Engineer: The target is a nucleotidyltransferase domain-containing protein from Bacillota: MGQITNKTGLALDSRLKKLPQNRLKKLQDYLSGQKDIVAVYLFGSFGTGYQHNYSDIDLGIVFSPQSLPDLNRELTLEADIALILGRDDIDLVNLNRAALALRYRAVSQGVIIYEGDGTAASDFLENTYRLYGDYQIDLNRYYREYRKALQEAYFNGGS

The starting nanobody, numbered sequentially along its chain, is: QVQLQESGGGLVQAGGSLKLSCTASGLTSNNVILGWFRQIARKKREFVASIDLDSGDTNYLDSVKGRFIISRDDAKNTLYLQMNSLKPEDTAVYYCAALEFIYTPGTPTSEYYWGQGTQVTVSS

The two are predicted to dock like this:
């Protein structure tokens, strides 16, 4: 099973300890009023053992497929979140449109900080794992054919 | 209805100071985060500083820490940004912003407000 949505307080301490808890609470309250948001993940190096001070905060947002945002909506969300957290180093990633590898990294390595629609969030997670599995199969096939072509070139080129 | 009006911008030489003001009318509670953003042409708005009226906590963009001071006069409903040791890279339109949280039965809601902006130009 990939994502754990009800992690212990220890997990929250290790990932979110650099954020004031009153600001995190206000962020969750803000997000609960945003009807187009299915889930939000904190991912990347922030709050990990590899974090340096002032590392970017990567927030992956899953939007409702019925209410996909335009650029103006995404920029407004990023400004709102920057104001709430008191930081300029917020990197907001639209997970509905992210490259598959980035989407997978966010949901598999991230911690969920808000879940507005549990069913939709679970569907997104399941779909991400299915797509990533298929992607790896196709990539492995490509590299097998590439290696095969190189071997044929060496043998055909001879000495 | 919350309304924000900035003032205090202008032209100043590098190393100088300016004090921006933002009059915030219509706030109904202290469940508000007030702040300043700035925008350089063709770039997104950049967070500069904030104050949480509930807790009193302040936060600053790293590049302005020690130079800029956010403060509030509760009696006048006025937010200030004291900008010292100004640099040419501080040149921007500065916006006041407010995010008000409304806690009624059910899901919390929030309302977001922007001012119209005031120009700050720092000459070398």
């Amino acid at each position: 099973m990939g994502q754990i949505t009800n992690k212990t307080g220890l997990a929250l301490d290790s990932r979110l300890k650099k954020l004031p808890q009153n600001r995190l609470k206000k962020l969750q309250d803000y997000l609960s009023g945003q009807k187009d948001i299915v889930a939000v993940y904190l991912f990347g190096s922030f709050g990990t053992g590899y974090q340096h001070n002032y590392s970017d905060i990567d927030l992956g947002i899953v939007f409702s497929p019925q209410s996909l945002p335009d650029l103006n909506r995404e920029l407004t969300l990023e400004a709102d979140i920057a104001l709430i957290l008191g930081r300029d180093d917020i990197d907001l990633v639209n997970l509905n449109r992210a490259a598959l590898a980035l989407r997978y990294r966010a949901v598999s390595q991230g911690v969920i900080i808000y879940e507005g629609d549990g069913t939709a969030a679970s569907d997104f997670l399941e779909n991400t794992y299915r797509l990533y599995g298929d992607y790896q199969i196709d990539l492995n096939r490509y590299y097998r054919e590439y290696r095969k072509a190189l071997q044929e070139a060496y043998f055909n080129g001879g000495s | 209805q919350v309304q924000l009006q900035e003032s205090g911008g202008g032209l100043v030489q590098a190393g100088g100071s300016l004090k921006l003001s933002c009059t915030a009318s219509g706030l109904t509670s202290n469940n508000v985060i007030l702040g300043w953003f700035r925008q350089i042409a063709r770039k997104k708005r950049e967070f500069v500083a904030s104050i949480d009226l509930d807790s009193g906590d302040t936060n600053y963009l790293d590049s302005v820490k020690g130079r800029f001071i956010i403060s509030r006069d509760d009696a006048k409903n006025t937010l200030y940004l004291q900008m010292n040791s100004l640099k040419p890279e501080d040149t921007a339109v500065y916006y006041c912003a407010a995010l008000e949280f409304i806690y009624t039965p059910g899901t919390p809601t929030s309302e977001y407000y922007w001012g119209q902006g005031t120009q700050v130009t720092v000459s070398s």

Analyst: All structures and binding outcomes here come from computer predictions rather than measurements.

Engineer: What does S55D/D57E do in the binder's CDR2?

Analyst: It makes a better predicted binder and becomes the baseline. S55 only grazes the target's N22, whereas D55 hydrogen-bonds to it. Position 57 trades a backbone hydrogen bond with the target's R23 for a salt bridge. Acidic side chains seem to suit this polar, positively charged patch, though either edit could be responsible.

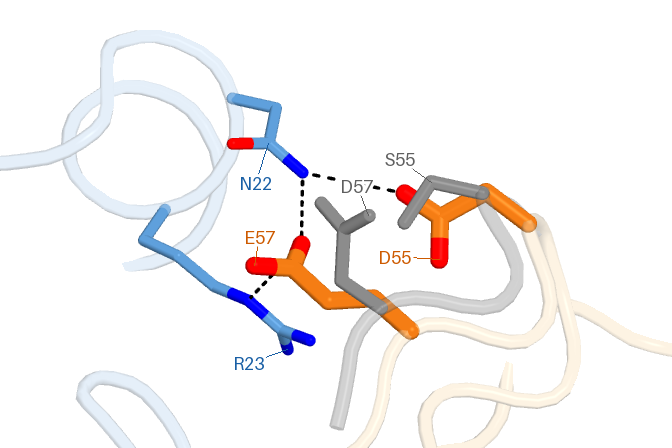
S55D/D57E beside the target's N22 and R23, with old side chains gray, new ones orange and target residues blue. Here and below, any dashes link polar atoms that lie close in one sampled model; the description keeps to bonds found in a majority of the models.

Engineer: Next is D54S/P105G, in CDR2 and CDR3.

Analyst: The modelled interface improves, and both edits join the baseline. D54's salt bridge to the target's K26 becomes a hydrogen bond from serine, while neither proline nor glycine at 105 makes a lasting contact. The contacts don't explain the gain.

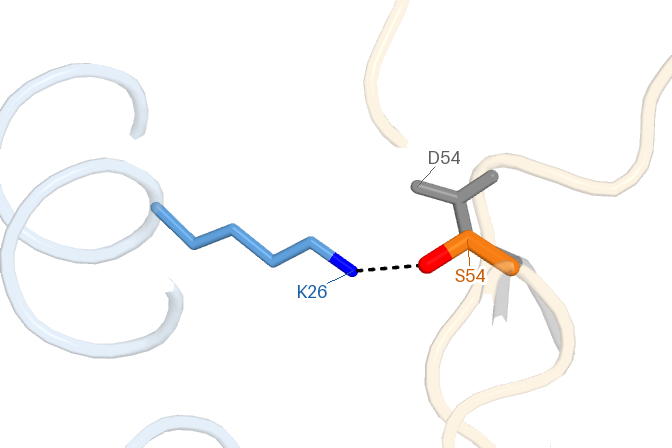
D54S beside the target's K26.

Engineer: And F101S/Y103K, both in CDR3?

Analyst: That is a much poorer predicted binder, so the baseline stays. F101 lies against the target's K26, D29, Y30 and I84, and Y103 packs against and hydrogen-bonds to D29. Neither replacement holds on to the target. Losing aromatic packing is a plausible cause, but the edits aren't tested separately.

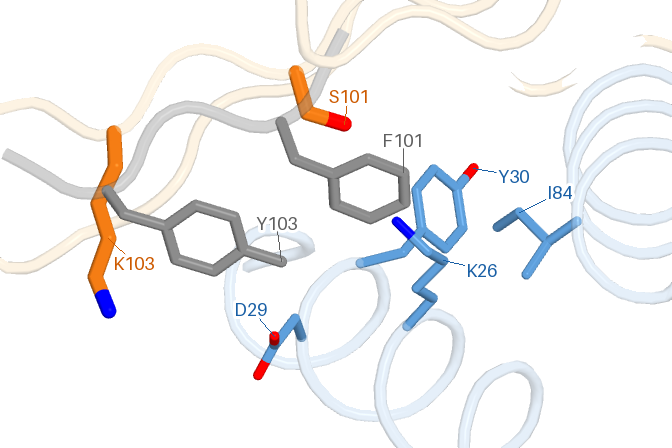
F101S/Y103K with the target's K26, D29, Y30 and I84.

Engineer: How does L99Y/S110I fare in the same loop?

Analyst: The modelled interface deteriorates sharply, and the pair is dropped. L99 rests on the target's Y30 and I84; tyrosine instead meets L83 and hydrogen-bonds to D80. I110 packs against Y30, which serine only brushes, but the binder's F101 loses Y30, T107 loses S32 and Y112 loses D80. The larger side chains may be displacing their neighbors.

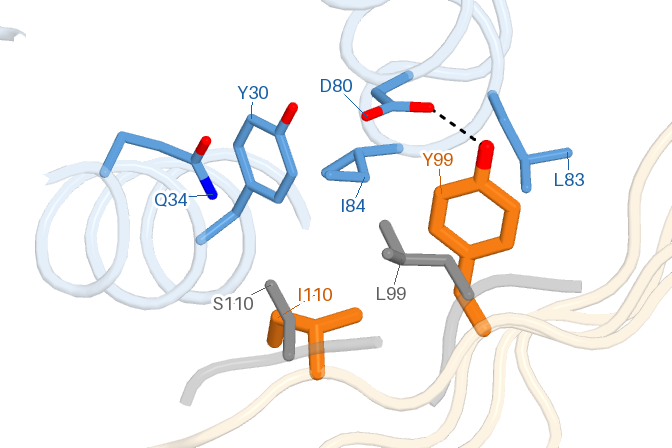
L99Y/S110I with the target's Y30, Q34, D80, L83 and I84.

Engineer: What about D55K in CDR2?

Analyst: It is a poorer predicted binder and isn't kept. In the baseline, D55 hydrogen-bonds to the target's N22 and forms a salt bridge with R23. Lysine merely leans on N22 and brings positive charge near the arginine, which suggests that an acid fits better here.

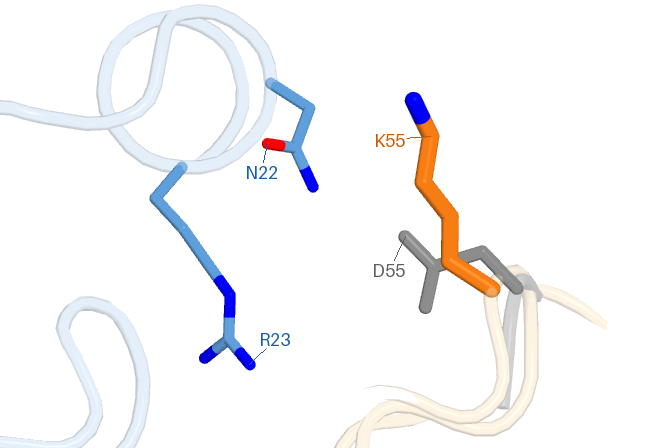
D55K beside the target's N22 and R23.

Engineer: Then T28L/Y103R, in CDR1 and CDR3?

Analyst: The modelled interface deteriorates badly, so both are discarded. Position 28 has no stable contact either way. Arginine could in principle pair with the target's D29, yet it hardly reaches it, and the binder's F101 and P108 lose D29 too. That loosening may matter, but I can't assign it to one edit.

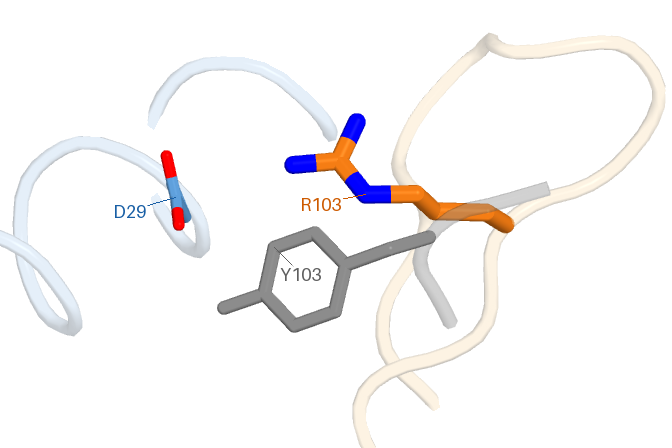
Y103R beside the target's D29.

Engineer: What happens when Y103R comes with a different CDR1 edit, in I33V/Y103R?

Analyst: This is a far poorer predicted binder, and the baseline stands. The binder's I33 normally packs against the target's L83 and I84, and valine is shorter. However, the design has no reliable predicted placement, so I can't say which contacts fail.

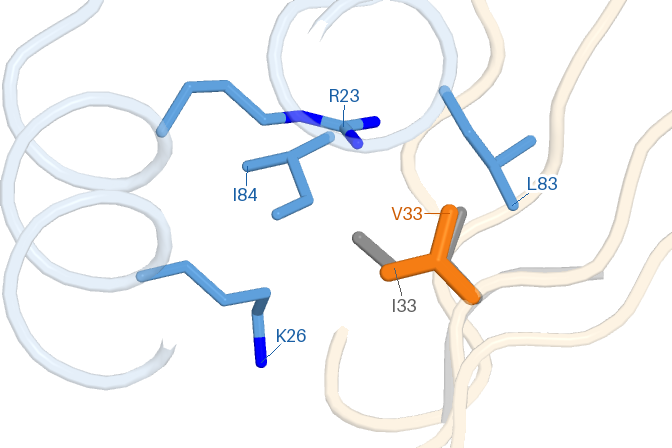
I33V with the target's R23, K26, L83 and I84.

Engineer: How about S54E/S110M, in CDR2 and CDR3?

Analyst: The modelled interface deteriorates, and neither edit is retained. E54 replaces serine's hydrogen bond to the target's K26 with a salt bridge. M110 packs against D29, Y30 and G33, where serine only skims Y30 and Q34. These apparent gains leave the decline unexplained.

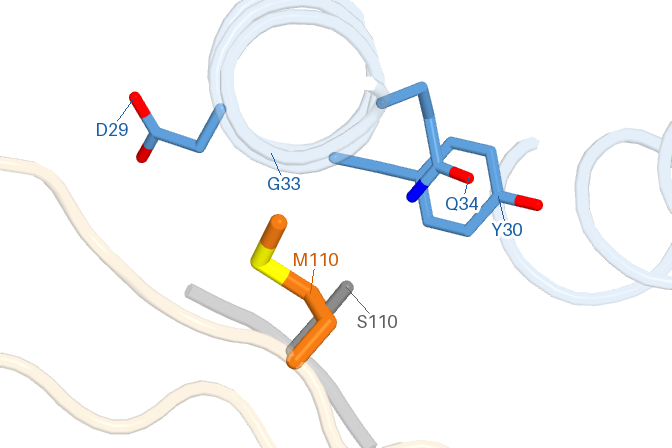
S110M with the target's D29, Y30, G33 and Q34.

Engineer: What does Y112T do, toward the end of CDR3?

Analyst: It gives a better predicted binder and enters the baseline. Tyrosine packs against the target's D80, while threonine hydrogen-bonds to it. A small hydroxyl-bearing side chain probably suits that carboxylate better than a bulky ring. The gain comes even though the binder's L99 loses Y30 and F101 loses K26.

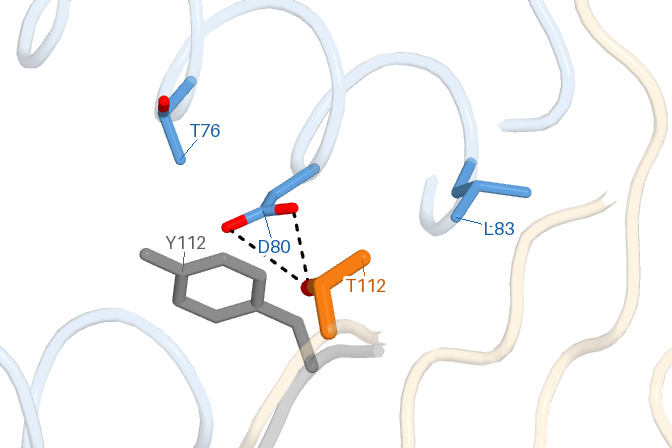
Y112T with the target's T76, D80 and L83.

Engineer: And L34Y/Y103R, in CDR1 and CDR3?

Analyst: The modelled interface is about as good as before, so the baseline holds. Either residue at 34 scarcely touches the target's L83. R103 gives up tyrosine's hold on D29, while the binder's N31 and I33 pick up K26 and E57 packs against R23, perhaps compensating. Y103R therefore doesn't always bring a decline.

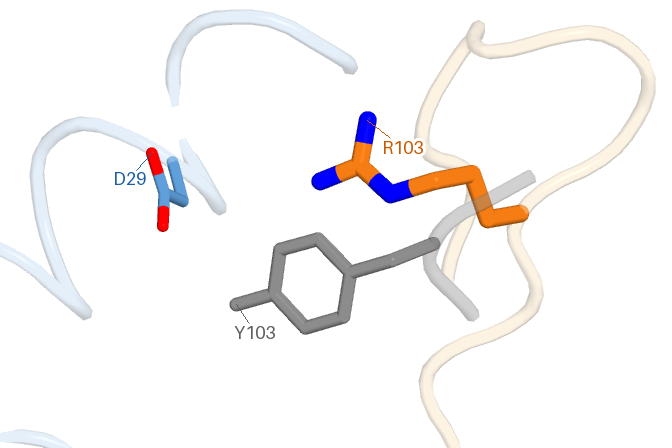
Y103R next to the target's D29.

Engineer: What about N31D/Y103R, in those same loops?

Analyst: Predicted binding is essentially unchanged, and the pair isn't adopted. D31 forms a salt bridge with the target's K26, where the baseline's asparagine has no regular partner. R103 replaces tyrosine's packing and hydrogen bond with a salt bridge to D29. The charges match, but exposed ion pairs often gain little because they must shed water.

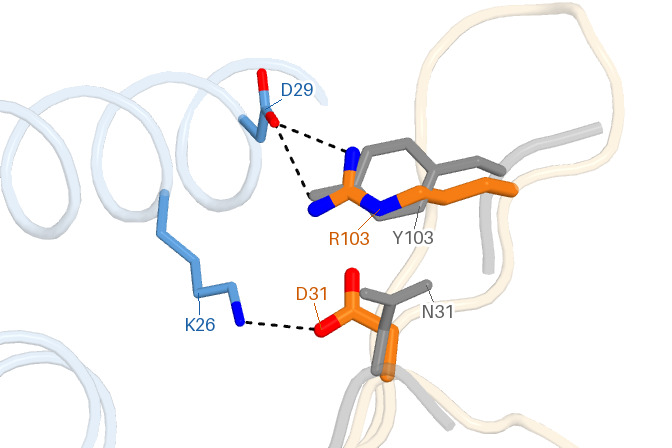
N31D/Y103R with the target's K26 and D29.

Engineer: Next, G35V at the end of CDR1.

Analyst: The modelled interface deteriorates severely, and glycine stays. Valine packs against the target's L83, which glycine hardly touches. But in the binder's framework, F37 loses A79, and F47 loses A82 and L83. The added side chain likely takes up room the target's helix needs to settle against those rings.

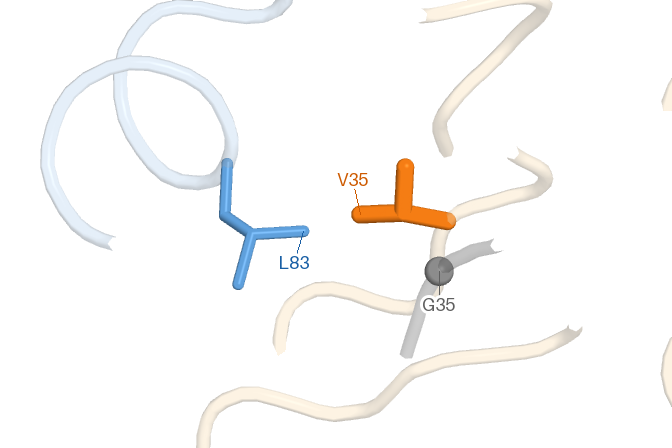
G35V beside the target's L83.

Engineer: How does L34S/S50H do, in CDR1 and CDR2?

Analyst: It is neither a better nor a poorer predicted binder, so it is set aside. Position 34 still just brushes the target's L83. Unlike the barely engaged S50, histidine packs against R23, L83 and G86 and hydrogen-bonds to L83's backbone. The binder's F101 gains K26 but loses I84, so the changes may cancel.

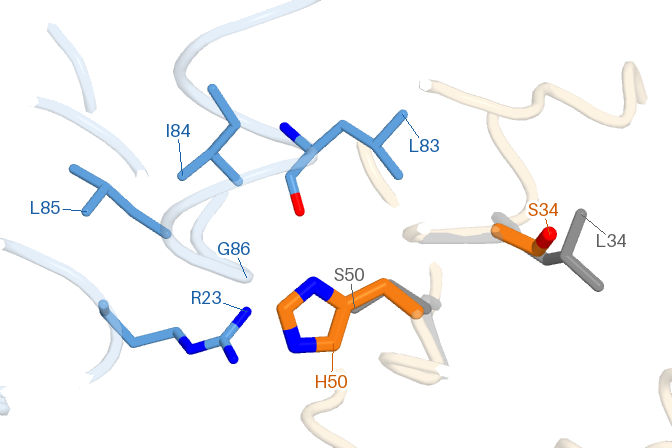
L34S/S50H with the target's R23, L83, I84, L85 and G86.

Engineer: And P108Y in CDR3?

Analyst: The modelled interface holds roughly level, leaving the baseline in place. Tyrosine packs against the target's D29 as proline does. The binder's Y103 loses D29 and T107 loses S32, while N31 and I33 gain K26. This edge of the interface appears able to rearrange at little cost.

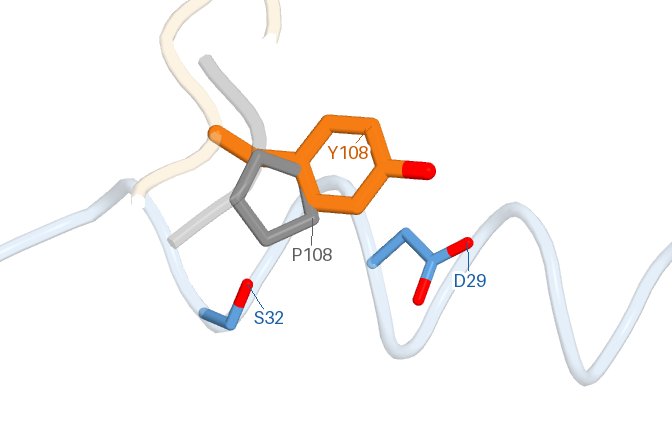
P108Y with the target's D29 and S32.

Engineer: What about Y103N/P108L in that loop?

Analyst: It is a comparable predicted binder and isn't carried forward. L108 keeps proline's packing against the target's D29, while N103 loses tyrosine's contacts there. The binder's N31 and I33 again pick up K26. Y103's hydrogen bond seems dispensable in this setting.

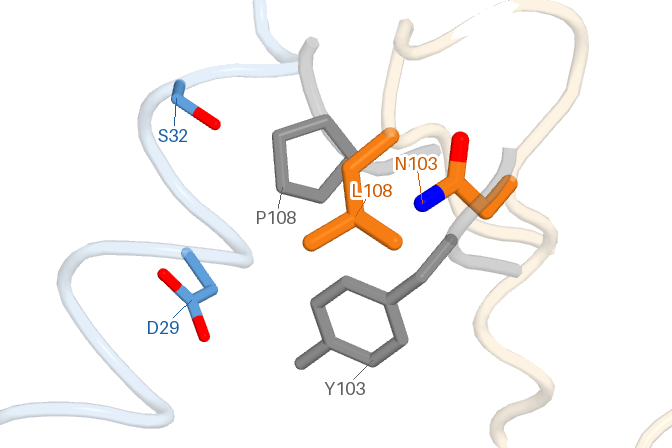
Y103N/P108L with the target's D29 and S32.

Engineer: And L99D/P108Y, also in CDR3?

Analyst: The modelled interface deteriorates greatly, so the baseline remains. Since P108Y alone changes little, L99D is the likely cause. Y108 still meets the target's D29, and D99 still meets I84, but that puts a charge against a hydrophobic side chain in place of leucine. Farther away, the binder's F47 loses its backbone hydrogen bond to D88, and D55 loses its salt bridge to R23.

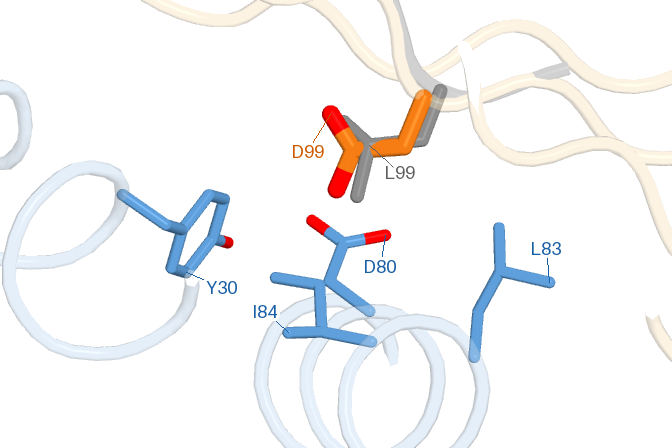
L99D with the target's Y30, D80, L83 and I84.

Engineer: Which design comes out best overall?

Analyst: The one carrying D54S/S55D/D57E/P105G/Y112T. It is a far better predicted binder than the start, with a confidently modelled interface: QVQLQESGGGLVQAGGSLKLSCTASGLTSNNVILGWFRQIARKKREFVASIDLSDGETNYLDSVKGRFIISRDDAKNTLYLQMNSLKPEDTAVYYCAALEFIYTGGTPTSETYWGQGTQVTVSS

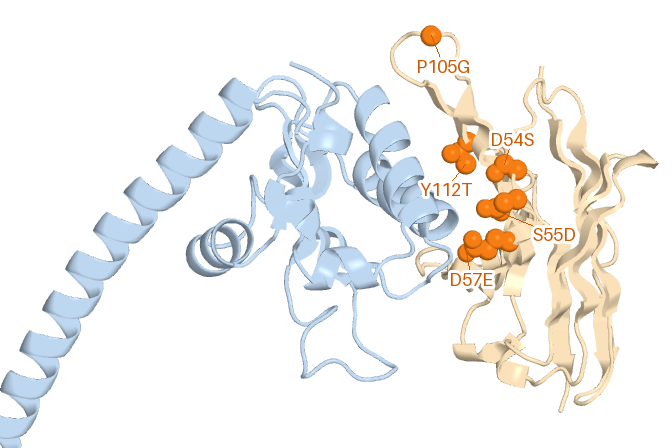
The final complex, with the target pale blue, the binder pale orange and side chains that differ from the start as orange spheres.

Engineer: So what does this target want from a binder?

Analyst: The predictions favor hydrophobic cover for the target's helical Y30, A79, A82, L83 and I84. The binder's I33, L99 and F101 supply it together with framework residues F37, F47 and W114, and G35 appears to leave the necessary room.

Around that core, they favor acids at binder positions 52, 55 and 57, facing the target's N22, R23 and K26. Serine serves at 54, and threonine at 112 gives the target's D80 a hydrogen-bond partner. Positions 103 and 108, beside the target's D29, tolerate some substitutions.

The predictions argue against valine at 35, lysine at 55 and aspartate at 99. Removing F101's ring, shortening I33 and enlarging 99 or 110 also look risky, though those edits appear only in pairs. Extra contacts alone don't make a better predicted binder, especially when they disturb the existing packing.